# Mutating a minibinder against a bacterial ATP-grasp protein

The target is a bacterial ATP-grasp domain-containing protein, and the binder is a 74-residue minibinder. Every structure and binding outcome here comes from computation, and none has been measured.

Target sequence: MRVAFVTTIDQDAIHDDVDLPLQIVAFADSGIDLIQAPWEDRTIDWDSFDLVVVRSPWNYVDRLDEFRHWLDARRHMRTIHNPVSLIEWNMDKRYLAVLAAHGVPVVPTVFVQALEEFQAAIASTGSPEIVVKPSVSAGSRLTGRFASDDSAAEELANRILSEGATVMVQPFASRIDVQGEIGTVLFDGVVSHSFRKAALLAEGGALVGGEYREEITAIVAPDDILAVVEVASRVATTIARESGWLAANDELLYGRYDVVRLDDGSPALLEAELFEPCFFLPTDSEAPRRFVDAVIRRLPNS

Starting design: MKKKRKFLESEVGDTLVVLIKAKLTREEAAEIIEELLKENPDIVVFVSGNGSYSFEDYDVDKVGDGYYRFRRKK

The binder lays its beta strands across a largely helical, hydrophobic patch of the target. On the first strand, S10 meets the target's L22 and P282, while V12 sits among its L22, V25, A26 and P288. The binder's G13 then makes a backbone-to-backbone hydrogen bond with target S285.

Along the second strand, T15 rests against target V25, V17 against P21 and L22, and L19 against V18. Farther across the sheet, binder V44 meets target V25, F46 meets H15, V63 meets I24, and Y67 meets P21 and I24. At the margins, binder M1 touches target P282, and binder D65 forms a backbone hydrogen bond with target Q36.

Variant 1. If L19→V is engineered into this binder, the target is predicted to find it a much tighter partner. The leucine, on the second strand, lies against target V18, whereas the valine lies against P21. The binder repositions, giving up the contacts of its T15 with target V25, V17 with P21, and F46 with H15. Valine is shorter and well suited to strands, so it may let the sheet settle more comfortably. This variant becomes the running best.

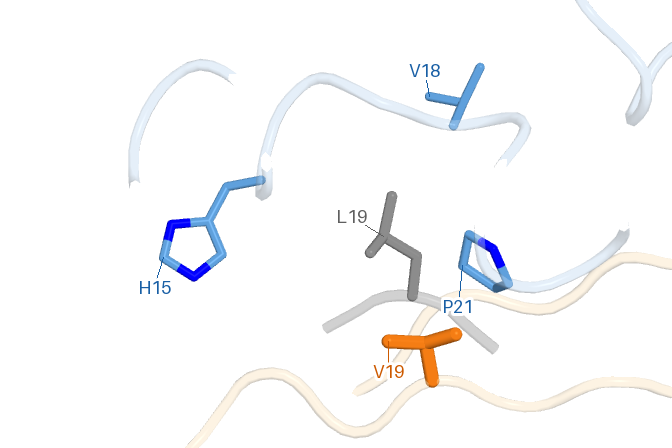
L19→V is shown near target H15, V18 and P21, with the old side chain gray, the new one orange and target residues blue. Each close-up shows one of several predicted models, with close polar atoms joined by dashes; the text counts only contacts that most of the models share.

Variant 2. Here V63→I raises predicted binding. On the fourth strand, the valine only grazes target I24 and A28, while isoleucine sits firmly against both and reaches V25. The extra carbon probably fills a small hydrophobic gap while preserving the branched shape that strands favor. I63 joins V19 in the running best.

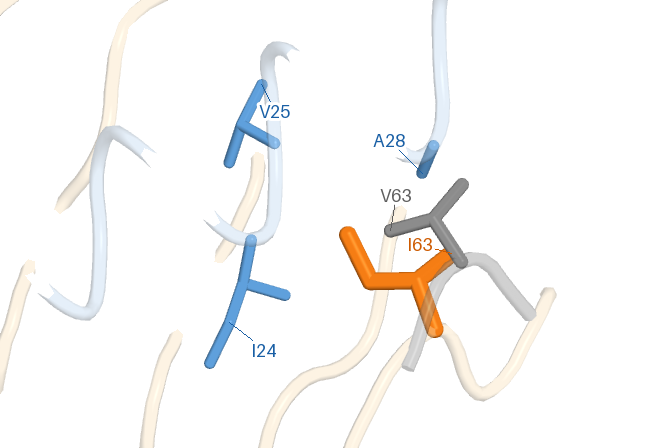
V63→I is shown with target I24, V25 and A28.

Variant 3. Introduce K21→E, V44→L and R71→F, and what you get is a steep decline in modelled binding. Beforehand, the binder's loop residue K21 brushes target H15, V44 rests against V25, and R71 lightly touches D29. The variant cannot be placed reliably, so its contacts are unknown. Removing positive charge near an aspartate could hurt, as could reshaping position 44, but the mutations cannot be judged separately. None is kept.

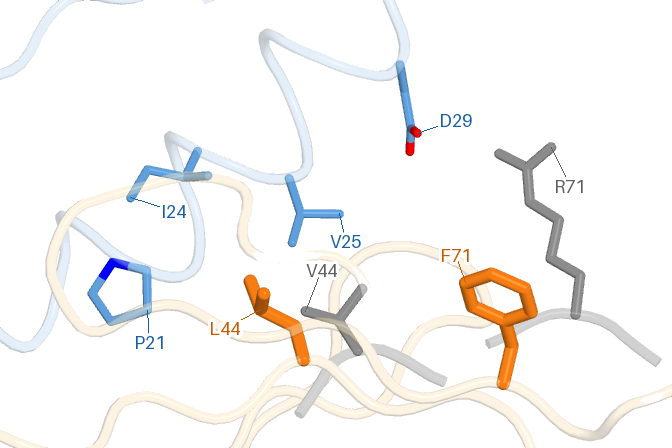
V44→L and R71→F are shown with target P21, I24, V25 and D29.

Variant 4. V17→F is worth a look, because it is predicted to impair binding severely. In the running best, this second-strand valine nestles against target L22 and V25. With phenylalanine, no dependable bound arrangement emerges. The ring is plausibly too large for the space between sheet and helix, and V17 stays.

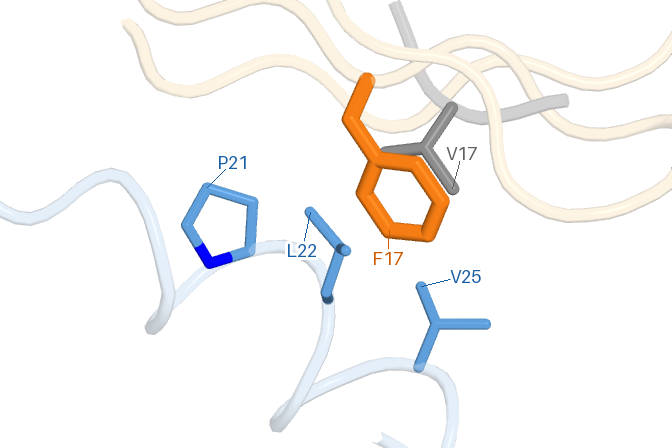
V17→F is shown with target P21, L22 and V25.

Variant 5. Here's what K21→L does to this binder: it sharply lowers predicted affinity. Lysine and leucine both make only glancing contact with target H15, so the contacts do not explain the loss. This loop may need a polar or charged side chain, but that is an inference. The lysine is retained.

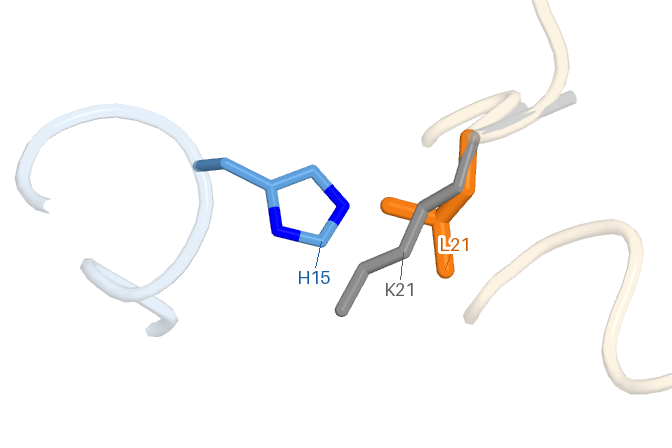
K21→L is shown beside target H15.

Variant 6. The computed outcome of V44→W for engagement of the target is a large loss. The third-strand valine rests against target V25, but tryptophan finds no lasting contact. The binder moves, its I63 leaves target V25 and A28, and its R69 loses a salt bridge to target D29. The bulky ring probably cannot fit where valine does and displaces the neighboring strands. The running best is unchanged.

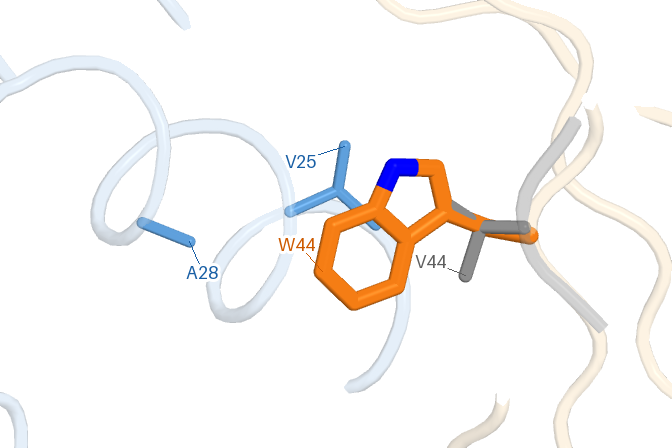
V44→W is shown with target V25 and A28.

Variant 7. If V12→L is built in, the target is expected to find the binder a far looser partner. Leucine keeps the valine's contacts with target V25, A26 and P288 but loses L22. Although binder V17 regains target P21, S10 parts from P282, and G13 loses its backbone hydrogen bond to S285. The longer side chain seems to push the first strand out of position, so V12 stays.

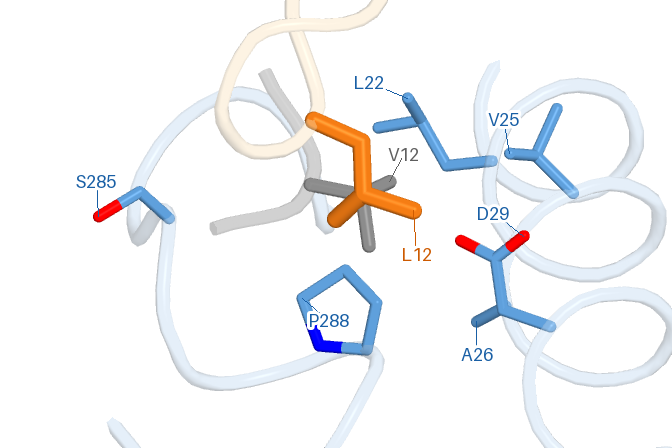
V12→L is shown among target L22, V25, A26, D29, S285 and P288.

Variant 8. Here E11→Y, A29→I and G64→E together raise predicted binding. On the first strand, tyrosine skims target L22 and S285, as the glutamate does, and adds a light touch on P288. Binder positions 29, in the helix, and 64, on the fourth strand, have no persistent target contact before or after.

The binder resettles with F46 against target P21, I24 and V25, while I63 loses V25 and A28, and Y67 loses P21. The gain may be indirect, through the binder's fold or seating, and no single mutation can be credited. All three enter the running best.

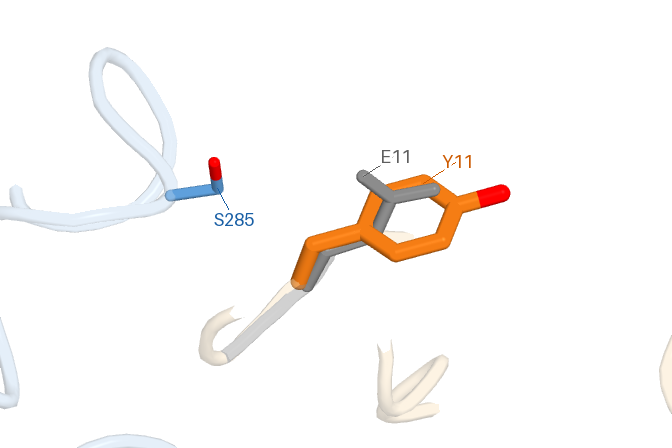
E11→Y is shown beside target S285.

Variant 9. Introduce S10→E, V12→Y and Y67→I, and the prediction is a steep decline in binding. The glutamate keeps the serine's contacts with target L22 and P282. Y12 reaches target D29 and hydrogen-bonds to R289 but loses L22, while I67 only grazes the target I24 that tyrosine leans on. The binder also changes position. The lost L22 contact echoes V12→L, suggesting that larger residues fit poorly here, although the other mutations may contribute. None is carried forward.

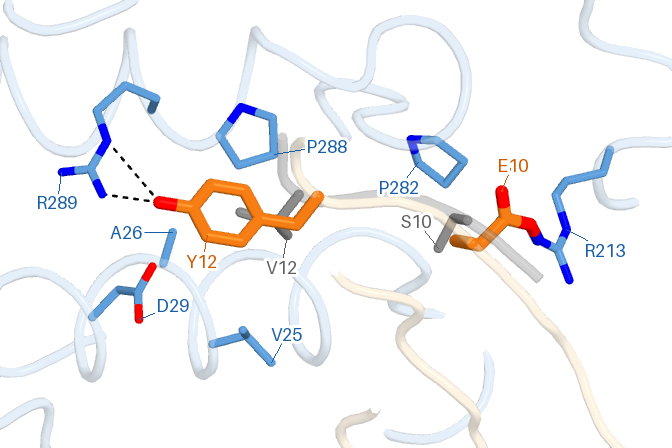
V12→Y and S10→E are shown with target V25, A26, D29, R213, P282, P288 and R289.

Variant 10. V17→A deserves a look, because it greatly impairs modelled binding. The valine contacts target L22 and V25, whereas the alanine variant has no trustworthy placement. A lone methyl group probably leaves this hydrophobic space underfilled. Taken with V17→F, this suggests a narrow size preference, and valine remains.

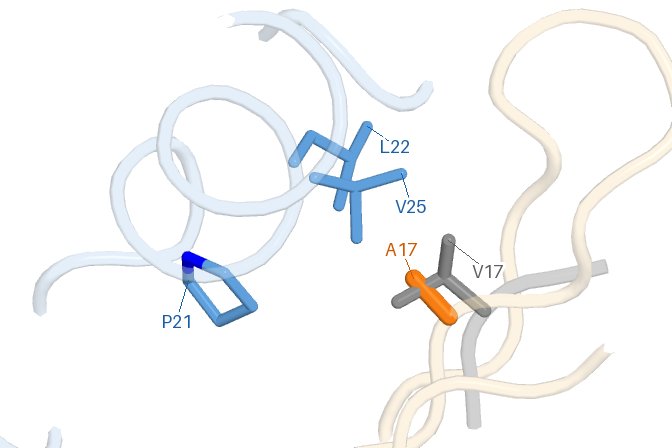
V17→A is shown with target P21, L22 and V25.

Variant 11. Here's what V17→S, K21→R and F46→I do to this binder: they lower predicted affinity drastically. In the running best, V17 meets target L22 and V25, K21 now lies against H15 and hydrogen-bonds to its backbone, and F46 covers P21, I24 and V25. The variant yields no reliable complex. A small polar serine at position 17 is a likely contributor, given the alanine result, but it is not tested alone. The set is dropped.

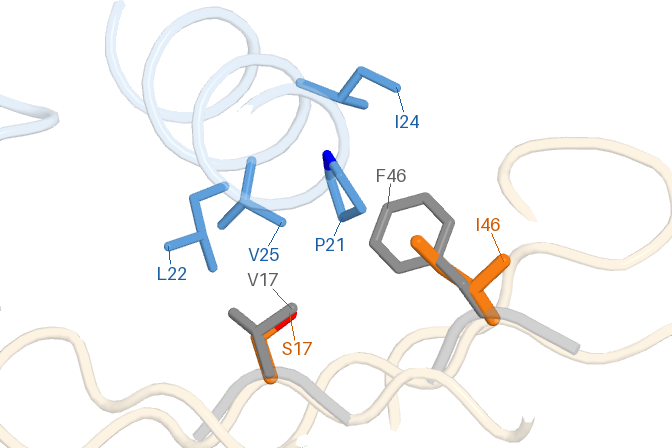
F46→I and V17→S are shown with target P21, L22, I24 and V25, with the variant laid onto the earlier design's pose.

Variant 12. The outcome of M1→W, Y11→S and R69→N for target engagement is a large predicted loss. By now the binder's M1 has no stable contact, Y11 skims target L22, S285 and P288, and R69 forms its salt bridge with target D29. The variant's position is too uncertain to assign contacts. Neutral asparagine cannot replace that charge pair, which may matter, though any of the mutations could be responsible. The running best stands.

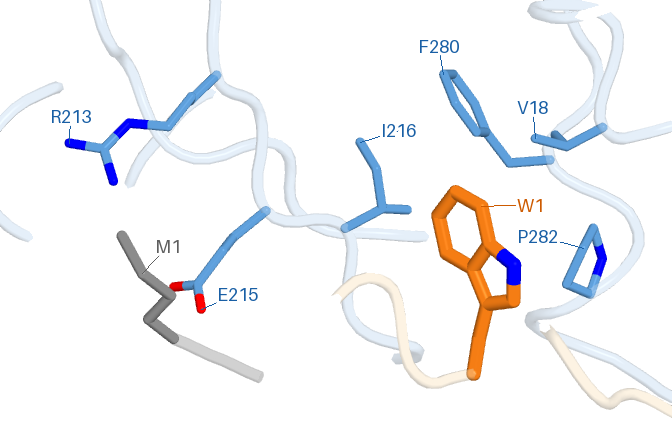
M1→W is shown with target V18, R213, E215, I216, F280 and P282, with the variant laid onto the earlier design's pose.

Variant 13. If G66→D is engineered in, the target is predicted to find the binder a looser partner. Neither residue at this loop position holds a target contact. Yet the binder moves: F46 leaves target P21, I24 and V25, while E64 meets I24 and Y67 regains P21. Glycine allows backbone angles that other residues adopt less easily, so aspartate may distort the turn. G66 is kept.

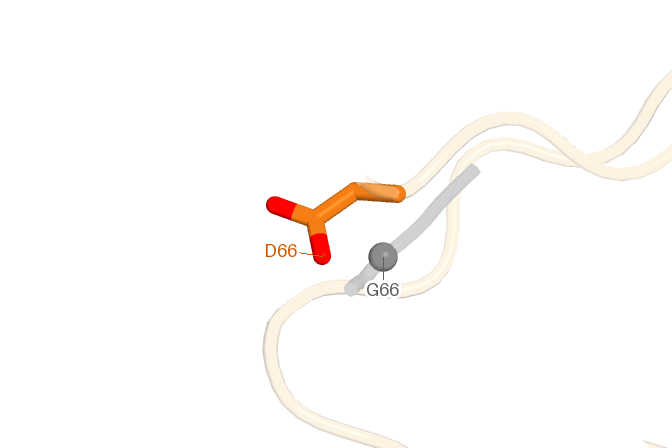
G66→D is shown, with no target residue close enough to be drawn.

Variant 14. Here S48→P keeps predicted binding roughly steady. Neither serine nor proline in this loop engages the target consistently. Binder Y67 regains target P21, and F46 again loses P21, I24 and V25. Because that loss comes with little net cost here, F46 alone is a doubtful explanation for variants 8 and 13. The running best keeps S48.

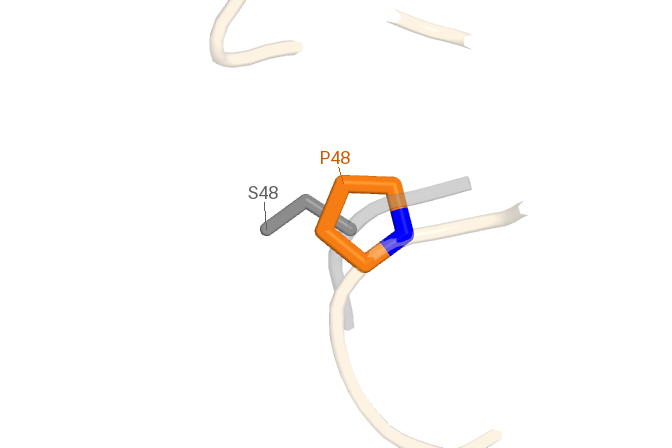
S48→P is shown, with no target residue near enough to appear.

The overall best is variant 8, which carries E11→Y, L19→V, A29→I, V63→I and G64→E. It is predicted to bind much better than the starting design, and its interface is modelled with confidence.

Final design: MKKKRKFLESYVGDTLVVVIKAKLTREEIAEIIEELLKENPDIVVFVSGNGSYSFEDYDVDKIEDGYYRFRRKK

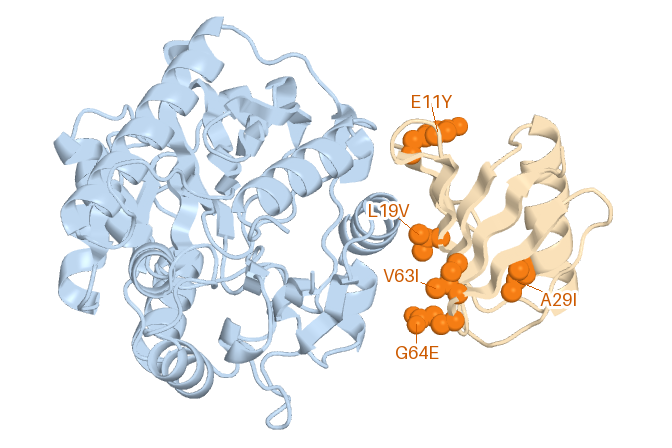
The whole final complex is shown with the target pale blue, the binder pale orange and side chains that differ from the start as orange spheres.

For this target, the predictions favor a sheet of compact, beta-branched hydrophobic residues facing its P21, L22, I24 and V25. Valine suits binder positions 12, 17, 19 and 44. Isoleucine is favored over valine at 63, although its added contacts do not persist. The binder's F46 and Y67 provide aromatic cover around target I24, though neither is tested alone.

Around that core, the preferred design keeps S10 against target L22 and P282, and the G13 backbone bond to target S285. It also keeps lysine at 21 beside target H15, arginine at 69 paired with target D29, and glycine at 66. The predictions argue against enlarging positions 12, 17 or 44, shrinking 17, placing leucine at 21, or putting aspartate in the turn at 66.